Interviewer: The target is a helix-turn-helix protein from Micromonospora: MTRRRFSPHALRARRTQLGVSQKKLAEVLNVAPATVCDWENGRKTPANHRLPDLATVLYCPMDDLFEAVAA

The starting nanobody, numbered sequentially along its chain, is: QVQLVESGGGLVQAGGSLRLSCAASGRTLSLLDMGWFRQAPGKEREFVAAIDHSDGSTYYADSVKGRFTISRDNAKNTVYLQMNSLKPEDTAVYYCAAGHLDDIGGIPSLRPGYWGQGTQVTVSS

Backbone model:
Amino acid sequence: MTRRRFSPHALRARRTQLGVSQKKLAEVLNVAPATVCDWENGRKTPANHRLPDLATVLYCPMDDLFEAVAA
Amino acid sequence: QVQLVESGGGLVQAGGSLRLSCAASGRTLSLLDMGWFRQAPGKEREFVAAIDHSDGSTYYADSVKGRFTISRDNAKNTVYLQMNSLKPEDTAVYYCAAGHLDDIGGIPSLRPGYWGQGTQVTVSS
């Protein structure tokens, strides 16, 4: 059985691969830039209702923003 | 999930007009910039036009400026390409695209992440 959790690393990697700044991502999602920073540093996790928009903006399936957790 | 469906392609005589439509799913128009690309047989896909999702600014390839107009209707979740004064050189498969506009060196370009299936436009002389 594999648990999965939101991956701050996956978010940062995907965003930087696309050349999208934290500020731009925040603007598109209508959140403060500090919120994106908190997501990428693991201080906060995006609310579930934001995940579809986040995936859309990042050109990826939602699952790409998650990682397996070691048991 | 982003889905883009083009329609309105067909056969038209040189000098004629045609209007393409791109129906987009969900929140695509509120999140992403939209545009059109085209691909003629044996050639690479090339940029045609784009529209910024936030302020509605429009951008065009030099080859279509003054002849083509991109527009959107947010209530219908649809983007349009009005093509006037068509030439045989405009013959191609036209693709709707969604992505992020980028302004490198003052030249806007759309970096697509999502594509439609394409619609054929054929301009006869």
């Amino acid at each position: 059985m594999t648990r999965r959790r939101f991956s701050p690393h996956a978010l940062r990697a995907r965003r930087t691969q696309l050349g999208v700044s934290q500020k731009k991502l925040a603007e598109v999602l209508n959140v403060a830039p500090a919120t994106v920073c908190d997501w990428e540093n693991g201080r906060k996790t995006p609310a579930n209702h934001r995940l579809p928009d986040l995936a859309t903006v990042l050109y990826c399936p939602m699952d790409d923003l998650f990682e397996a957790v070691a048991a | 999930q982003v889905q883009l469906v083009e329609s309105g392609g067909g056969l038209v005589q040189a000098g004629g007009s045609l209007r393409l439509s791109c129906a987009a799913s969900g929140r695509t128009l509120s999140l992403l910039d939209m545009g059109w690309f085209r691909q003629a047989p044996g050639k690479e896909r090339e940029f045609v036009a784009a529209i910024d999702h936030s302020d509605g600014s429009t951008y065009y390839a030099d080859s279509v400026k003054g002849r083509f107009t991109i527009s959107r209707d947010n209530a219908k979740n649809t983007v349009y390409l009005q093509m006037n004064s068509l030439k045989p050189e405009d013959t191609a498969v036209y693709y709707c695209a969604a992505g992020h506009l980028d302004d490198i060196g003052g030249i806007p370009s759309l970096r697509p992440g999502y594509w439609g299936q394409g619609t054929q436009v054929t301009v006869s002389s």

Designer: Every structure and outcome here is a computed prediction, not an assay result.

Interviewer: Round one changes the binder's Arg27 to His and His100 to Thr. Arg27, in CDR1, forms a salt bridge with the target's Asp53. His100, in CDR3, lies against the target's Val20, Val57 and Tyr59, hydrogen-bonding to Val57's backbone and, through its own backbone, to Tyr59. Where does the variant land?

Designer: Far below the parent, with no reliable pose predicted. Histidine is shorter than arginine and mostly uncharged, and threonine covers less surface than a ring, so either could contribute.

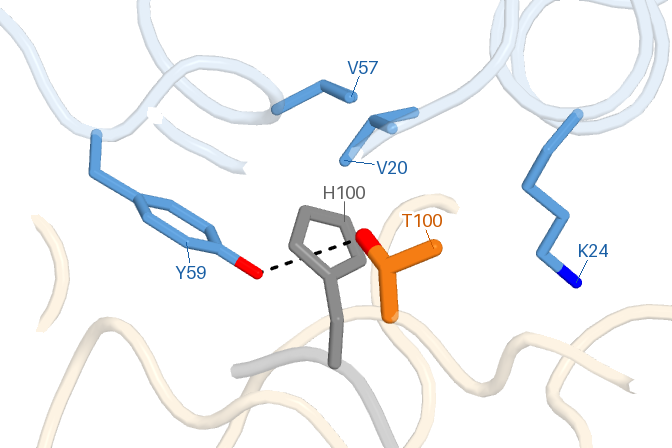
His100 to Thr, old side chain gray and new orange, with the target's Val20, Lys24, Val57 and Tyr59 in blue. Dashes in these pictures mark polar contacts in a single prediction; some don't hold up in repeat predictions, and the text doesn't count them.

Interviewer: Next come Gly99 to Asp and Pro112 to Leu, at CDR3 positions that graze the target's Tyr59. Which way does binding move?

Designer: Sharply downward in the prediction, with no settled placement. Glycine and proline may matter more for loop shape than for contact.

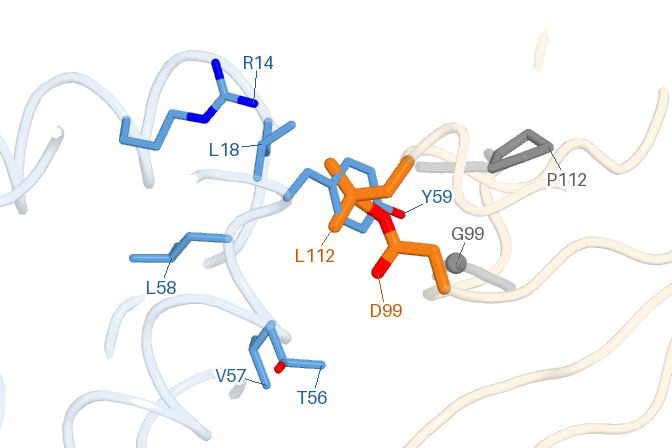
Gly99 to Asp and Pro112 to Leu, overlaid on the parent's pose near the target's Leu18, Thr56, Val57 and Tyr59.

Interviewer: Take Gly113 to Val and Tyr114 to Ile, also in CDR3. Gly113 brushes the target's Tyr59, while Tyr114 rests on it and hydrogen-bonds to Thr56's backbone. Is stronger binding predicted?

Designer: No, it appears far weaker, and the docking is uncertain. Isoleucine lacks both ring and hydroxyl, a plausible cost, though valine may also strain the loop.

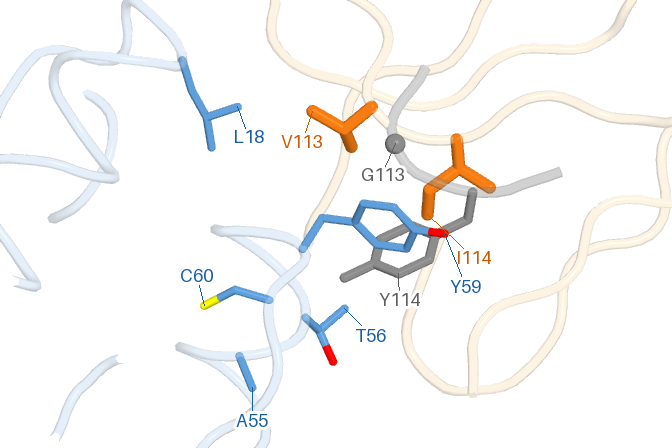
Gly113 to Val and Tyr114 to Ile beside the target's Leu18, Thr56 and Tyr59.

Interviewer: Now His53 to Trp, in CDR2, with Gly113 to Phe. The histidine skims the target's Lys24 and Val28, the glycine its Tyr59. Where does this land?

Designer: Below the parent, as modelled. Trp53 meets the target's Glu27 and Val28. Phe113 lies against Leu18 and Tyr59, with a backbone hydrogen bond to the latter, and binder Asp33 gains a salt bridge to target Lys24. But the binder's His100 and Arg111 lose their backbone bonds to Tyr59, and His100 its packing there. The added bulk may displace better contacts.

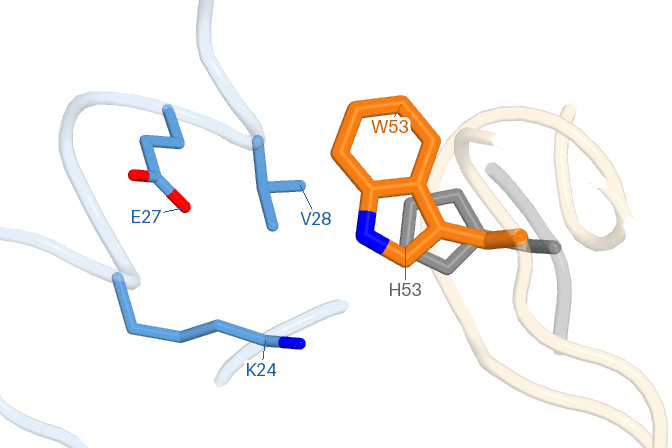
His53 to Trp with the target's Lys24, Glu27 and Val28.

Interviewer: Which way do Gly99 to Ser and Pro112 to Gly, both marginal neighbors of the target's Tyr59, push binding?

Designer: Steeply downward, the prediction says, leaving no dependable pose. Even small replacements fare poorly, perhaps because losing proline loosens the loop.

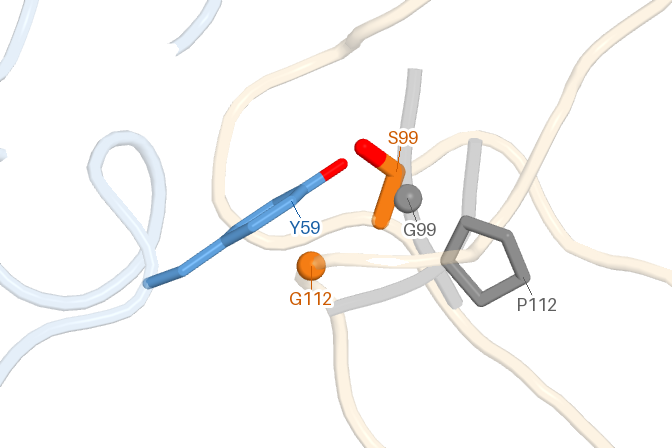
Gly99 to Ser and Pro112 to Gly, overlaid on the parent's pose by the target's Tyr59.

Interviewer: In CDR1, Arg27 to Gly comes with Leu32 to Lys. The arginine pairs with the target's Asp53, and the leucine touches Thr56. Is binding expected to strengthen?

Designer: No, it appears much weaker, with no clear arrangement. Glycine cannot make the salt bridge, and lysine probably brings charge to a largely nonpolar patch.

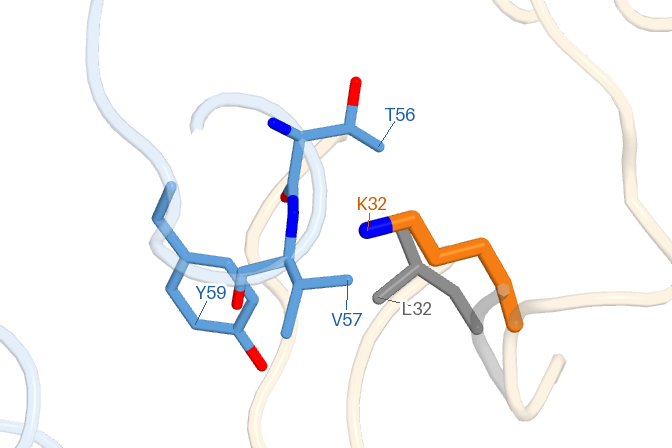
Leu32 to Lys, overlaid on the parent's pose near the target's Thr56, Val57 and Tyr59.

Interviewer: Consider Leu31 to Ile and Tyr114 to Gln. Leu31, in CDR1, nestles among the target's Val28, Asp53, Thr56 and Val57; Tyr114 holds Thr56 and Tyr59. Where does the pair land?

Designer: Far beneath the parent, with no trustworthy complex predicted. Isoleucine branches nearer the backbone and may fit differently, while glutamine offers no ring.

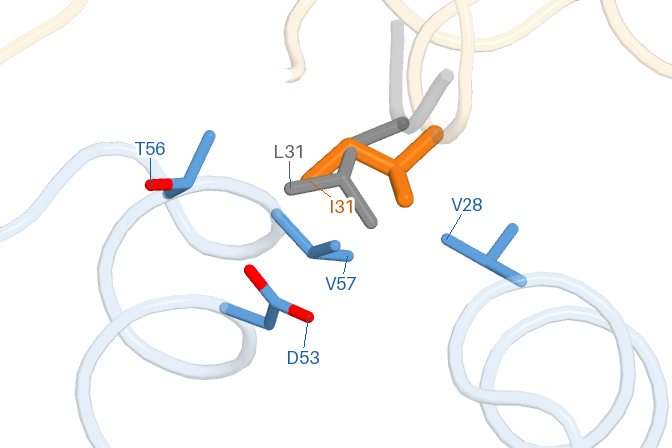
Leu31 to Ile among the target's Val28, Asp53, Thr56 and Val57.

Interviewer: And at those same contacts, which way do Leu31 to Asn and Tyr114 to Leu take binding?

Designer: A long way down, computationally, and the pose is unresolved. Asparagine is polar beside two target valines, and leucine cannot supply tyrosine's side-chain hydrogen bond. Either might be responsible.

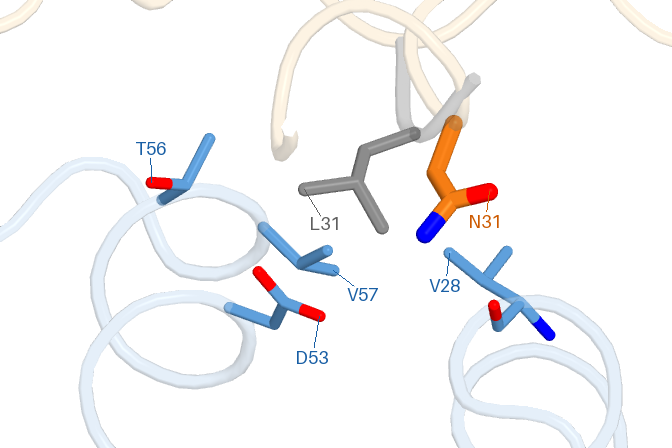
Leu31 to Asn, overlaid on the parent's pose among the target's Val28, Asp53, Thr56 and Val57.

Interviewer: What about His100 to Phe with Asp102 to Glu? His100 engages the target's Val20, Val57 and Tyr59, while Asp102, also in CDR3, has no lasting contact. Is this predicted to bind more strongly?

Designer: No, more weakly. Phe100 keeps the packing and adds the target's Lys24, binder Leu32 reaches Tyr59, and Glu102 stays clear. However, the hydrogen bond to Val57's backbone disappears. That suggests the ring needs a polar group, though the substitutions aren't separated.

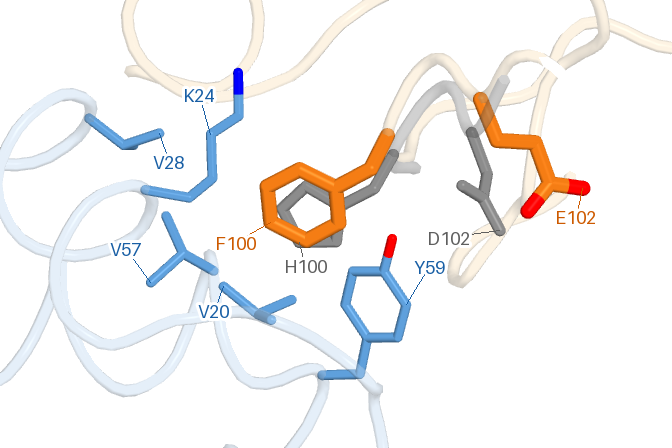
His100 to Phe and Asp102 to Glu near the target's Val20, Lys24, Val57 and Tyr59.

Interviewer: Then Leu31 to Phe, in the patch around the target's Val28 and Val57, and Gly99 to Ala, at the edge of its Tyr59. Where does that land?

Designer: Far under the parent, with no firm placement predicted. Phenylalanine may be too bulky for leucine's niche, but alanine could contribute.

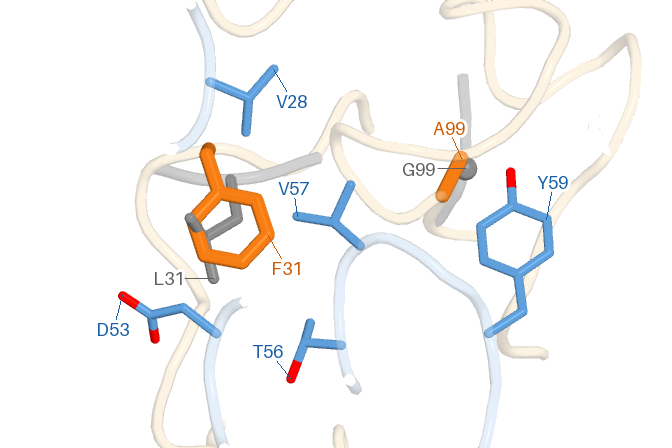
Leu31 to Phe and Gly99 to Ala, overlaid on the parent's pose near the target's Val28, Thr56, Val57 and Tyr59.

Interviewer: Leu32 to Met accompanies Tyr114 to Gln. Both original residues contact the target's Thr56, and the tyrosine also Tyr59. In which direction does binding go?

Designer: Strongly downward in the model, without a convincing pose. Methionine is a mild change, so suspicion falls on losing Tyr114, as in other much weaker variants.

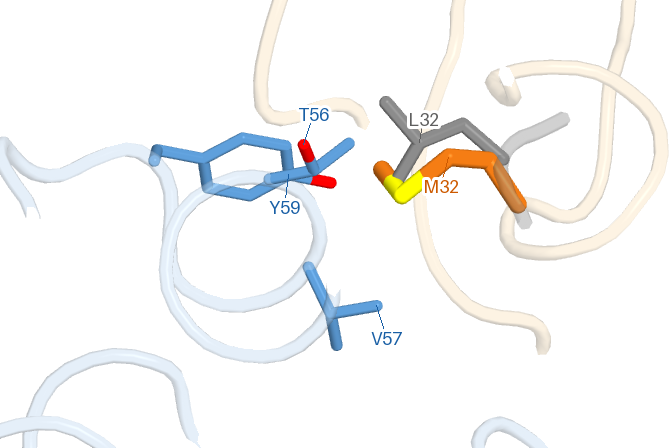
Leu32 to Met beside the target's Thr56, Val57 and Tyr59.

Interviewer: Do Leu31 to His and Gly99 to Trp strengthen predicted binding? Leu31 sits among the target's Val28, Asp53, Thr56 and Val57, and Gly99 just reaches Tyr59.

Designer: No, it appears comparable, so the parent stays. The binder adopts a different pose, with His31 making no steady contact and Trp99 against the target's Gly19. These residues therefore say little about what fits the original arrangement.

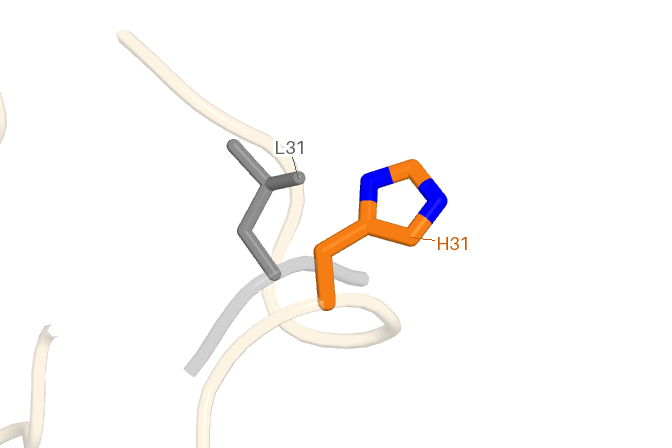
Leu31 to His, with the old binder overlaid on the new pose and no target residue near enough to draw.

Interviewer: Where do Leu31 to Pro and Pro112 to Thr land, replacing that same leucine and a light touch on the target's Tyr59?

Designer: Far below the parent, and the predicted position is unclear. Adding proline to one loop and removing it from another could reshape both.

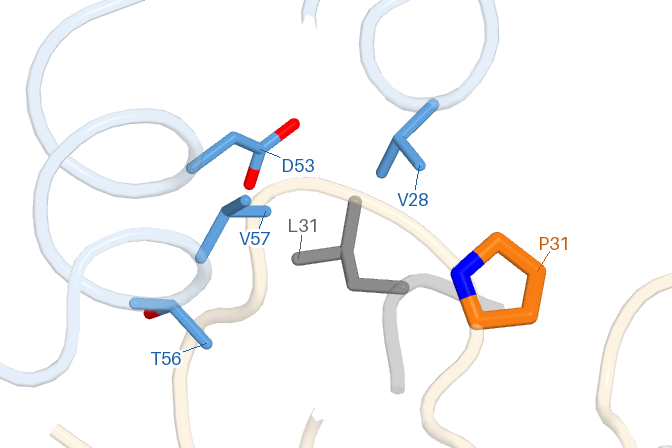
Leu31 to Pro, overlaid on the parent's pose among the target's Val28, Asp53, Thr56 and Val57.

Interviewer: Now His53 to Arg and His100 to Tyr. His53 skims the target's Lys24 and Val28; His100 covers Val20, Val57 and Tyr59. Which way does binding go?

Designer: Upward in the prediction, and this becomes the parent. Arg53 hydrogen-bonds to the backbone of the target's Glu27 and leans on Val28. Tyr100 lies against Val20, Lys24 and Tyr59, keeping the hydrogen bond to Val57's backbone but not the one to Tyr59. Binder Leu32 shifts from Thr56 to Tyr59. Tyrosine plausibly combines phenylalanine's surface with a hydrogen-bond donor, though arginine may share the credit.

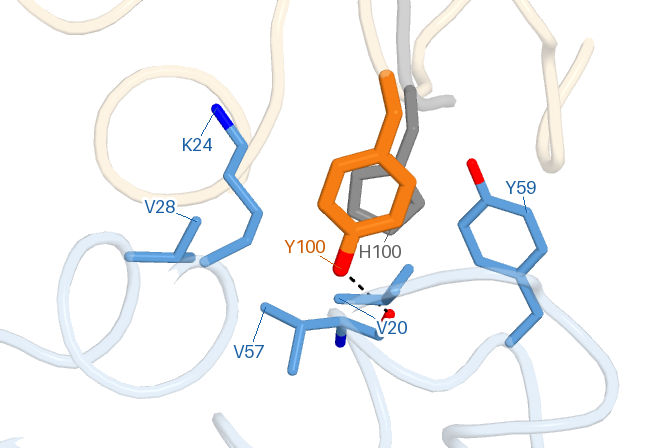
His100 to Tyr with the target's Val20, Lys24, Val28, Val57 and Tyr59.

Interviewer: On that parent come Thr28 to Ile in CDR1 and Ser109 to Arg in CDR3. Neither old residue steadily touches the target. Is stronger binding predicted?

Designer: Yes, it appears stronger, and both carry forward. Ile28 grazes the target's Thr56, Arg109 makes no stable contact, and binder Leu32 gains target Val57. Meanwhile Arg53 leaves the target's Val28, and binder Arg111 loses its backbone bond to Tyr59. These contacts don't readily explain the gain.

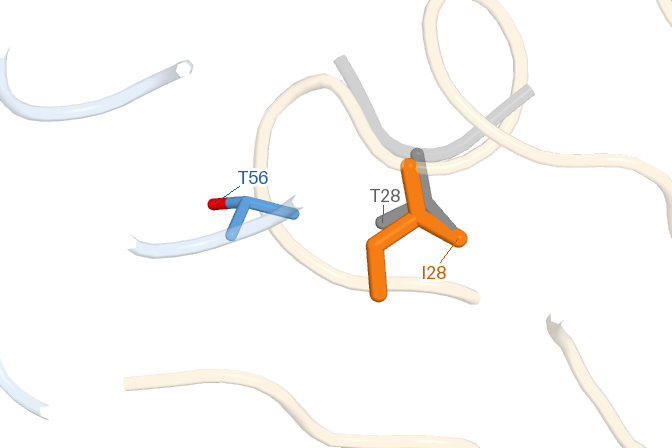
Thr28 to Ile beside the target's Thr56.

Interviewer: Take Tyr100 to Phe and Arg111 to Tyr. These CDR3 residues hydrogen-bond to the target's backbone at Val57 and Leu18, respectively. Where does the variant land?

Designer: Far below the parent, as computed. Phe100 keeps its packing, Tyr111 only brushes the target's Tyr59, and Arg53 regains Val28. Both hydrogen bonds vanish, which probably explains the drop.

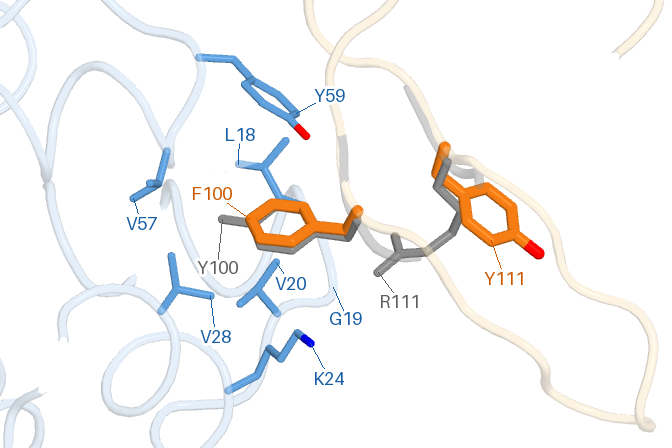
Tyr100 to Phe and Arg111 to Tyr near the target's Leu18, Val20, Lys24, Val57 and Tyr59.

Interviewer: Which design is best overall?

Designer: The one carrying Thr28 to Ile, His53 to Arg, His100 to Tyr and Ser109 to Arg. It has a confidently modelled interface and is predicted to bind far better than the start: QVQLVESGGGLVQAGGSLRLSCAASGRILSLLDMGWFRQAPGKEREFVAAIDRSDGSTYYADSVKGRFTISRDNAKNTVYLQMNSLKPEDTAVYYCAAGYLDDIGGIPRLRPGYWGQGTQVTVSS

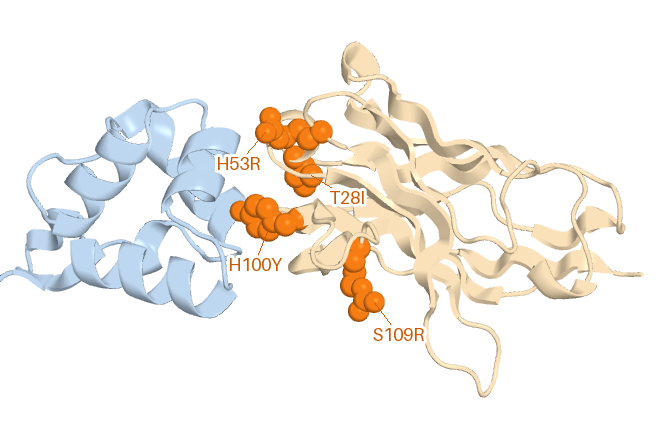
The final complex, target pale blue and binder pale orange, with changed side chains as orange spheres.

Interviewer: What does this target want from a binder?

Designer: The predictions favor covering its Val20, Thr56, Val57 and Tyr59 while hydrogen-bonding to its backbone. On the binder, that means tyrosines at 100 and 114, bonding to the target's Val57 and Thr56, and Arg111 reaching its Leu18. They also favor nonpolar leucines at binder positions 31 and 32, and positively charged Arg27 opposite the target's Asp53.

In this pose, they disfavor giving up those hydrogen bonds for extra packing, or disturbing the binder's Gly99, Pro112 and Gly113. Because substitutions come in pairs, each single-position preference remains an inference.